Minibinder designs against a YCII-related domain-containing protein from Actinomycetes

Target sequence: MHVLVLGRDGPQFVHEEHPLHEEHQAYMDRWLPRLLARGPLLSPDEHEGSVHVVRVDDPHMGHAFAFEEPFAAAGWYAAVTVTPYLPLTDGTMWDRPRAPRGTRSSFVTATSTPGGTYDDWVFAGSLLDADGLVVGFAGALDLTEHEAAARVPGAEVSRWRRGGRDQEV

Starting binder, 67 residues: MKMTVTIYIDDTEEQLKLLEEMKKLEEEHPDFITVKKGYDPGAEVESLKRLVEIVKRNIEVQLEQEK

Modelled complex:
């Protein structure tokens, strides 16, 4: 199964150089075989939160991933949510061609799943409740916020970027 | 930090006790944790025990930061 983990930066979050940034990357290196996607939420260019999609053996493993993560464990997030996730895209964001540096990308959430195919999504999937019922949608597109909002009417749209060691700001 | 935690259990006595422990943490620290219950007939007690310890540790960090 998969989970979507969302972190929203709290007042303790240090954007400047800090040892915890490397600890966070090393943590994600250990989880990399399970990661479907990762990347920061931005406003407009500054780190505001984080997105991770991770394959887990059970929901408790998903919570353990989210809460043992170094930023979360240090209290740098104001909020952390863990939501069961059903992928609608094949492979990981790393299996897809890498976008050129400076490509605008957006993270999208909605209450309903967009119709059609997901071939041009960086990642996409359904949000599930505790009973496994579809209650929403989340994904990322290589589109500006304005373009993504037009693509998915009624969605919440945030600026986003592919994360990881090769995608660092 | 507000943690929203869903505890999936098979309703065995030991797992119900661990859920009760989490509910007590929610009662004591409502600003740090919200606890929900789900059902999982394949739930394992050791994964739940580990999660309880992780949550307790995170609450301790939040309390330290409020000093």
């Amino acid at each position: 199964m998969h989970v979507l983990v969302l972190g929203r930066d709290g007042p303790q979050f240090v954007h400047e150089e800090h040892p915890l940034h490397e600890e966070h990357q090393a943590y994600m290196d250990r989880w990399l075989p399970r990661l479907l996607a990762r990347g920061p939420l931005l406003s407009p260019d500054e780190h505001e939160g984080s997105v991770h999609v991770v394959r887990v053996d059970d929901p408790h493993m998903g919570h353990a991933f989210a809460f043992e993560e170094p930023f979360a464990a240090a209290g740098w997030y104001a909020a952390v949510t863990v939501t069961p996730y059903l992928p609608l895209t094949d492979g990981t964001m790393w299996d897809r061609p890498r976008a050129p540096r400076g490509t605008r990308s957006s993270f999208v959430t909605a209450t309903s799943t967009p119709g059609g195919t997901y071939d041009d999504w960086v990642f996409a999937g359904s949000l599930l409740d505790a009973d496994g019922l579809v209650v929403g949608f989340a994904g990322a597109l290589d589109l500006t916020e304005h373009e993504a909002a037009a693509r998915v009417p009624g969605a919440e749209v945030s600026r986003w970027r592919r994360g990881g060691r090769d995608q660092e700001v | 930090m507000k943690m929203t935690v869903t505890i999936y259990i098979d309703d065995t006595e030991e797992q119900l006790k661990l859920l009760e422990e989490m509910k007590k943490l929610e009662e004591e620290h409502p600003d740090f944790i919200t606890v929900k219950k789900g059902y999982d007939p394949g739930a394992e007690v050791e994964s739940l025990k580990r999660l309880v310890e992780i949550v307790k540790r995170n609450i301790e960090v939040q309390l330290e930061q409020e000093k």

The site combined a helical face of the target (P59, H60, H63, A64, F67, E68 and A72 to A74), a strand (A78 to V82) and loop residues including Q12, Y77 and A130. The binder's first strand paired with the target strand and ran on past F67 and H63, while its second helix lay along the helical face. Nothing was measured in the lab: all structures and outcomes were computer predictions. Each design was compared with the baseline, the best design up to that point.

1. With I54V applied to the binder, predicted binding went down. I54, in the second helix, had rested against target A64, F67 and E68. The variant could not be placed reliably, but valine is one carbon smaller and may have underfilled that space.

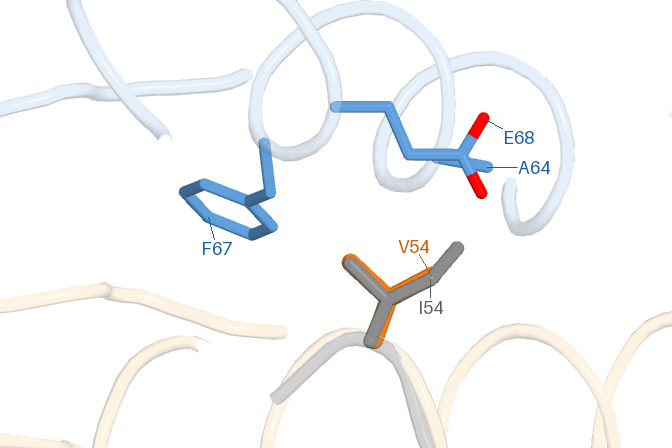
I54V beside target A64, F67 and E68, with the old side chain gray, the new one orange and target residues blue. Throughout, dashed lines are the polar contacts of just the one model drawn; the description keeps to bonds found in a majority of the models.

2. Once the binder acquired I54L, the modelled complex was less stable. Leucine still reached target A64, F67 and E68, but binder Y8 stopped packing against H60, R50 lost its salt bridge to E68, and N58 lost its hydrogen bond to the F67 backbone. The same volume, branched differently, apparently disturbed the wider fit.

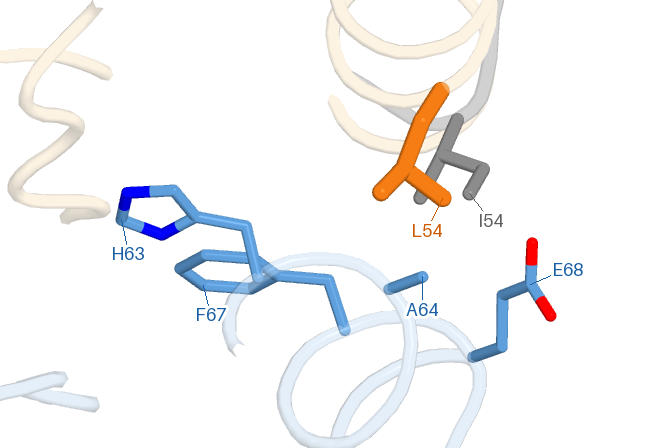
I54L with target H63, A64, F67 and E68.

3. When the binder carried V61L, its predicted affinity fell sharply. V61, farther along the helix, had touched target A74. No dependable pose emerged, so crowding by the longer leucine was only a possible cause.

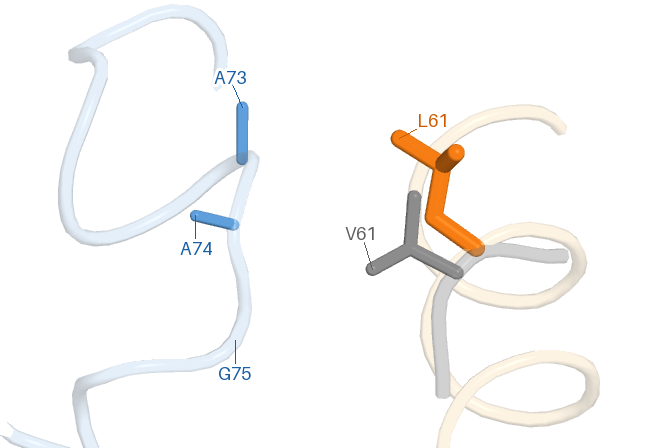
V61L near target A73, A74 and G75.

4. Applying V61I lowered predicted binding, and the binder's placement was again uncertain. Isoleucine retains valine's branch near the backbone but adds a carbon. Both results suggested little spare room beside target A74, and V61 stayed.

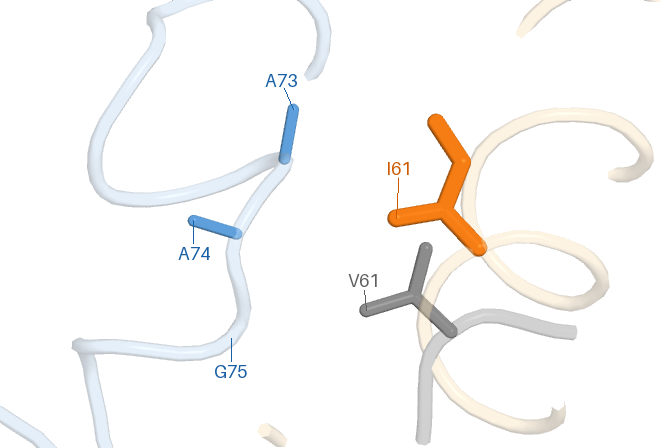
V61I beside target A73, A74 and G75.

5. With V55F, the modelled complex was about as stable as before. Valine in the second helix had only grazed target F67, whereas phenylalanine lay against both H63 and F67. However, binder M1 lost contact with A72, and K2 lost its backbone hydrogen bond to V80. Gains and losses may have cancelled, and the replacement was not kept.

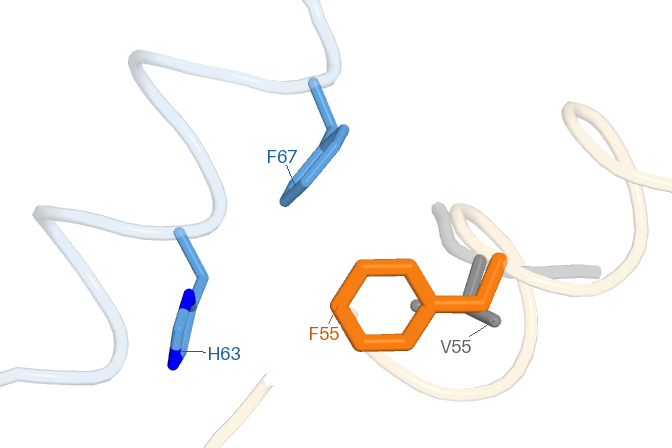
V55F with target H63 and F67.

6. Carrying L48I raised the binder's predicted affinity. L48, in the second helix, had packed against target H60, which isoleucine only brushed in this model. The contacts did not explain the gain, though the new branching might have settled the helix better within the binder. L48I entered the baseline.

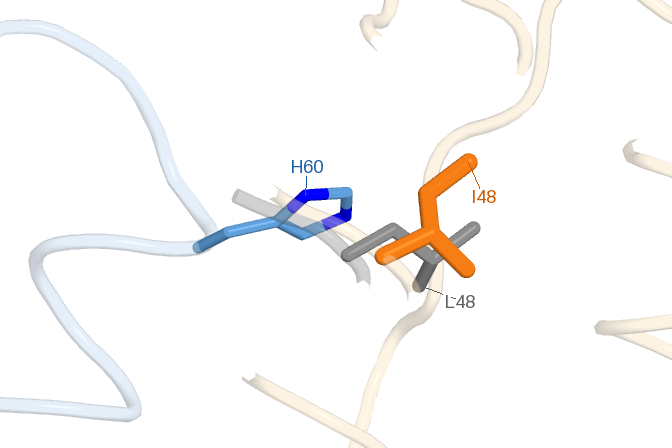
L48I next to target H60.

7. When R50K was applied, predicted binding stayed roughly flat. Arginine in the second helix had formed a salt bridge with target E68, while lysine kept the positive charge without any lasting target contact. The bridge itself therefore seemed dispensable, although the baseline retained R50.

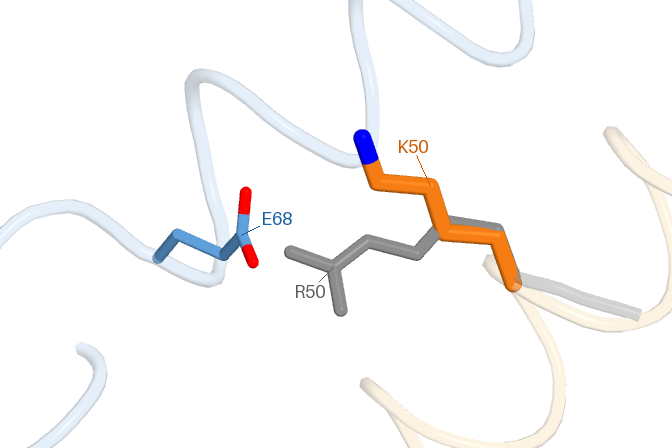
R50K and target E68.

8. With I54V, now on the baseline containing I48, the modelled complex was much less stable. This time the contacts could be read: valine still met target F67 and E68 but no longer reached A64. That supported the idea that isoleucine's extra carbon filled a useful space.

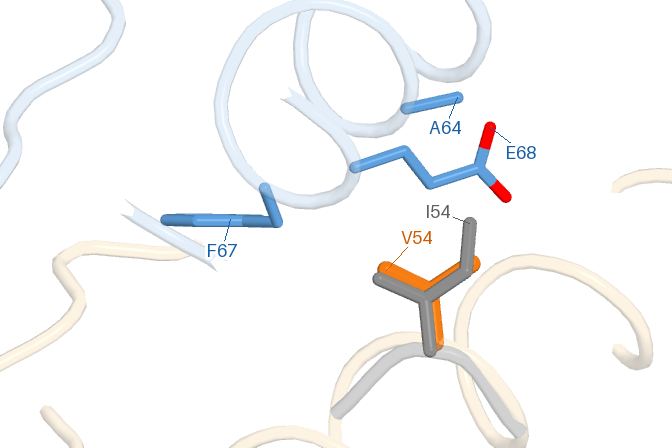
I54V on the updated baseline, with target A64, F67 and E68.

9. When the binder carried R50E, its predicted affinity fell. The salt bridge to target E68 disappeared, glutamate found no stable partner, and binder M1 lost a contact with A79. Since lysine had given up the bridge at no clear cost, the likelier problem was a negative charge near E68.

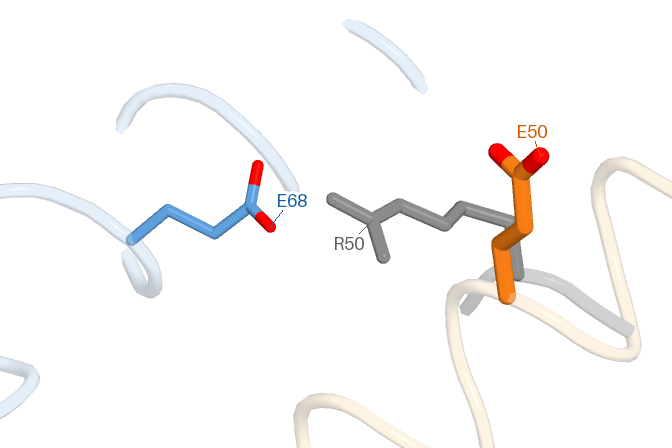
R50E and target E68.

10. Applying T4S increased predicted binding. T4, in the first strand, had made only glancing contact with target H63, F67, V80 and T81. Serine formed a backbone-to-backbone hydrogen bond with V80 and packed against T81. Threonine usually suits strands, but here removing its methyl group plausibly let the paired strands draw closer. T4S was carried forward.

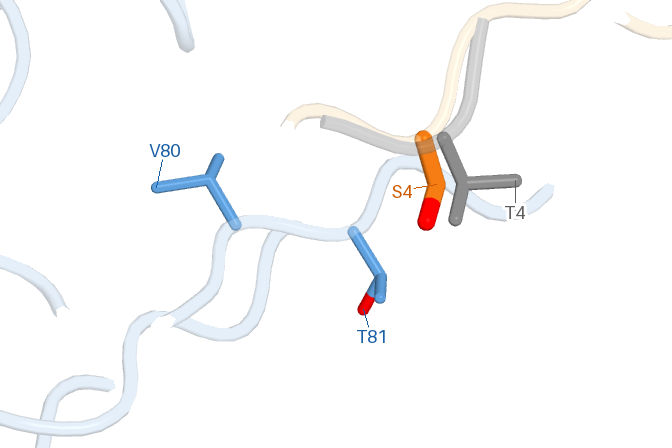
T4S alongside target V80 and T81.

11. After the binder acquired T12S, the modelled complex was about as stable as the baseline. Neither residue at this loop position made persistent contact with the target, consistent with so small a change mattering little. T12 stayed.

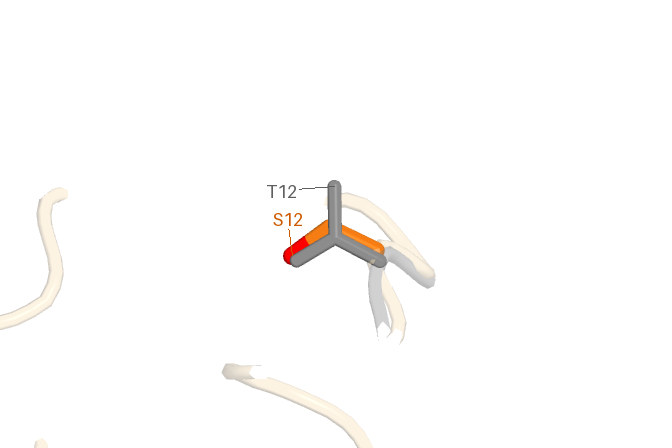
T12S, with no target residue close enough to be drawn.

12. With V5A in the binder, predicted affinity held about steady. V5, in the first strand, had touched target H63 and F67, and alanine kept only F67. Binder L51 and V55 now packed against F67 too, although L51 left H60. These neighbors may have compensated for the smaller side chain. The baseline kept V5.

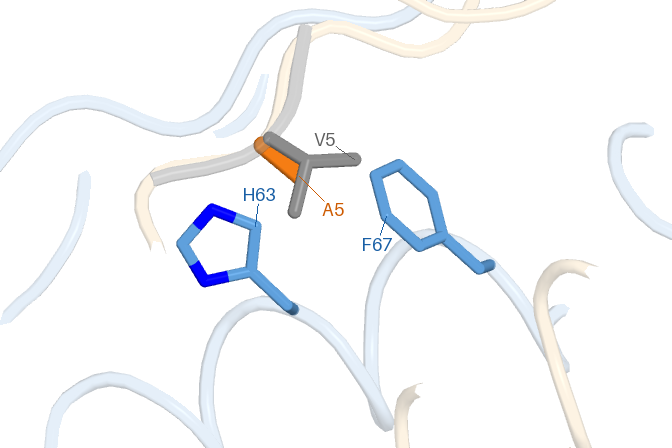
V5A with target H63 and F67.

13. When V5R was applied, predicted binding dropped steeply, and no trustworthy pose remained. Arginine is long and charged, and probably could not be accommodated where valine had nestled against the rings of target H63 and F67.

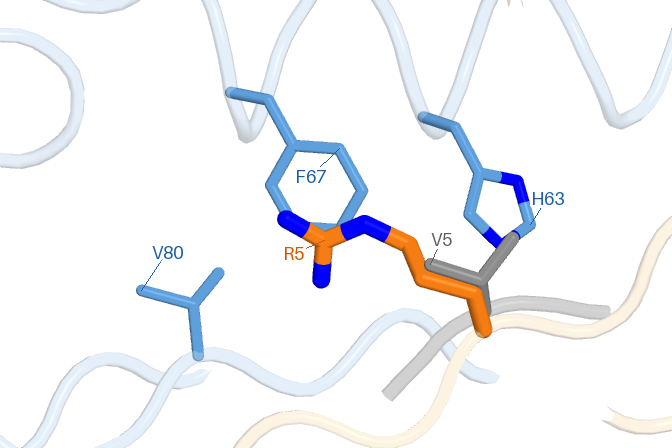
V5R laid onto the earlier design's pose, with target H63, F67 and V80.

14. Once the binder acquired T6G, the modelled complex was far less stable. The backbone hydrogen bond from this strand position to target H63 survived, so the contacts did not account for the loss. Glycine is flexible and a poor strand former, and may have loosened the binder's strand.

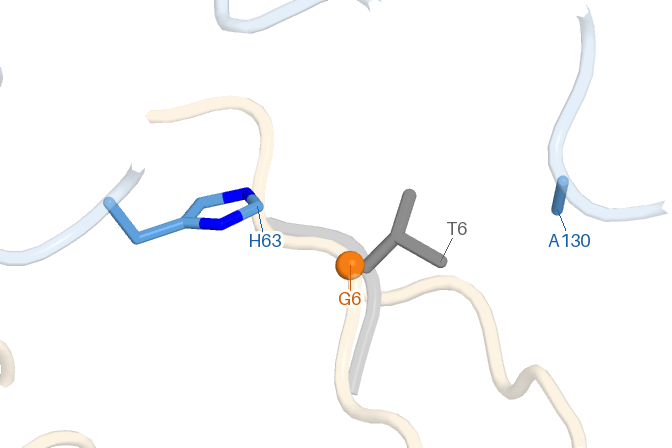
T6G near target H63 and A130.

15. Carrying K2L increased the binder's predicted affinity. Both residues paired through their backbone with target A78 and V80, and the only new contact was a distant hydrogen bond from binder Q65 to target Q12. The cause was unclear, though an uncharged, hydrophobic side chain may have steadied the beginning of the strand. K2L joined the baseline.

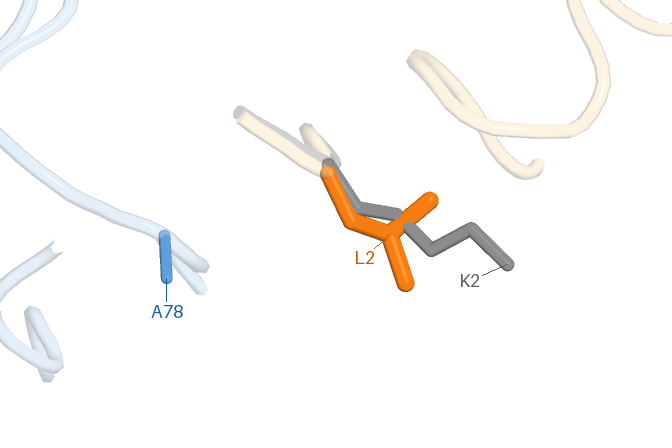
K2L beside target A78.

16. With S4R applied, predicted binding went down sharply. Arginine preserved the backbone hydrogen bond to target V80 but lost serine's packing against T81, and binder M1 lost a contact with A78. Together with the gain from T4S, this suggested that the strand pairing preferred a small side chain here.

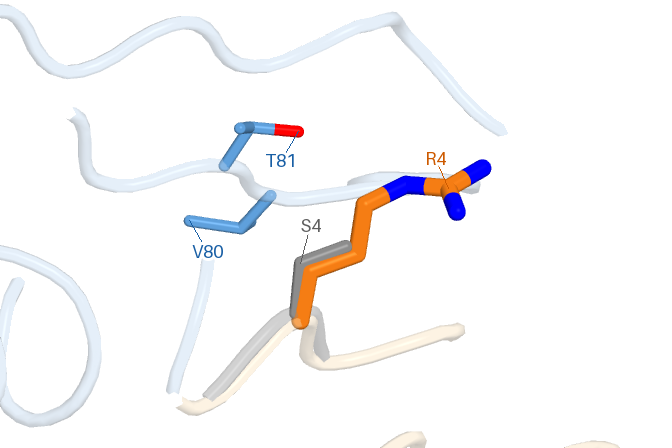
S4R alongside target V80 and T81.

17. After the binder acquired V5I, the modelled complex was much less stable. Isoleucine still touched target H63 and F67, and binder M1 even gained contact with F67, so the contacts offered no direct explanation. With alanine tolerated and both larger residues costly, valine appeared to be near the size limit.

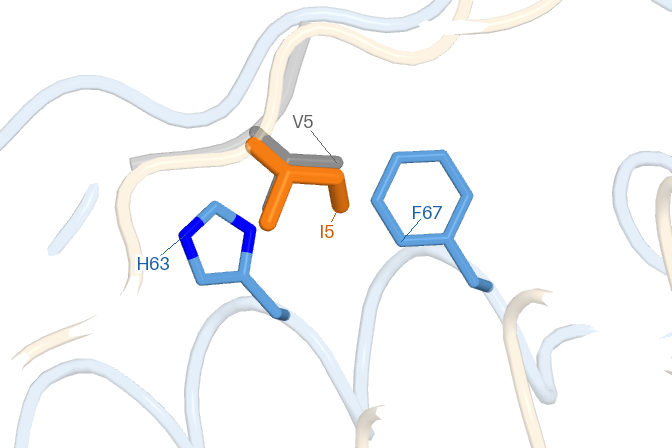
V5I with target H63 and F67.

18. When the binder carried I54F, its predicted affinity fell steeply, and it could not be positioned with confidence. A rigid aromatic ring was probably too bulky for the space at target A64, F67 and E68. Smaller, larger and differently branched residues had all fared worse than isoleucine.

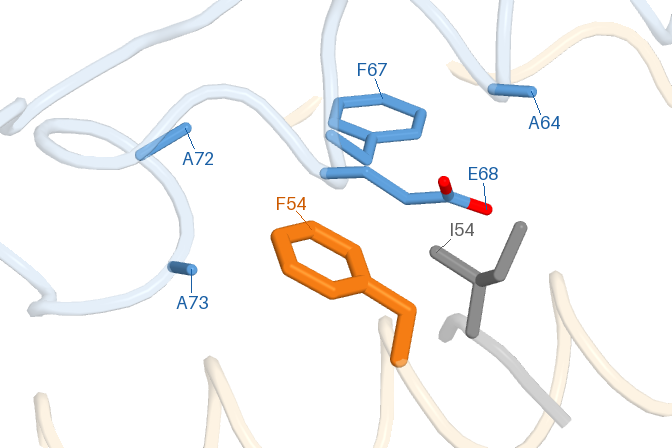
I54F among target A64, F67, E68, A72 and A73.

19. Applying Q65L raised predicted binding. Glutamine, at the end of the second helix, had packed against target Q12 and hydrogen-bonded to it and to the A74 backbone. Leucine gave up those bonds and packed against Q12 and G75. Nonpolar contact may have been worth more than hydrogen bonds that water could also supply at this edge of the site. Q65L was kept.

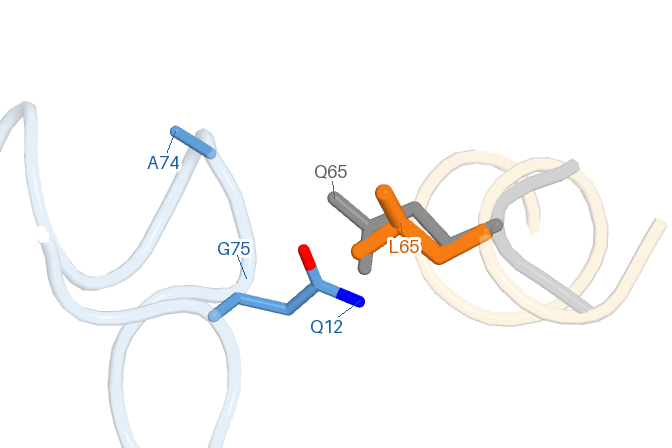
Q65L with target Q12, A74 and G75.

The best design overall carried K2L/T4S/L48I/Q65L. It was predicted to bind far better than the starting design, with a confidently modelled interface in which I48 did pack against target H60.

Final sequence: MLMSVTIYIDDTEEQLKLLEEMKKLEEEHPDFITVKKGYDPGAEVESIKRLVEIVKRNIEVQLELEK

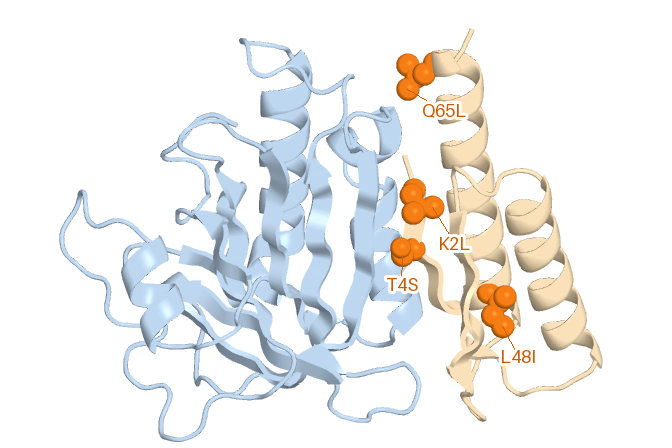
The final complex, with the target pale blue, the binder pale orange and side chains that differ from the start as orange spheres.

The predictions favored a binder that paired its first strand with target A78 and V80 and covered the helical face with closely fitted, mostly nonpolar side chains. In the binder's strand, that meant leucine over lysine at position 2, a small serine at 4, valine or alanine at 5, and threonine over glycine at 6. In its helix, it meant isoleucine at 48 beside target H60, isoleucine at 54 against A64, F67 and E68, valine at 61 against A74, and leucine at 65 against Q12 and G75. Either arginine or lysine served at 50, near target E68. Binder M1, M3, Y8, S47, L51 and N58 also contributed contacts but were never varied.

The predictions disfavored added bulk at binder positions 4, 5 and 61, every tested departure from I54, glycine at 6 and a negative charge at 50. Extra contacts alone did not ensure better predicted binding, and side-chain size and shape often seemed to matter more.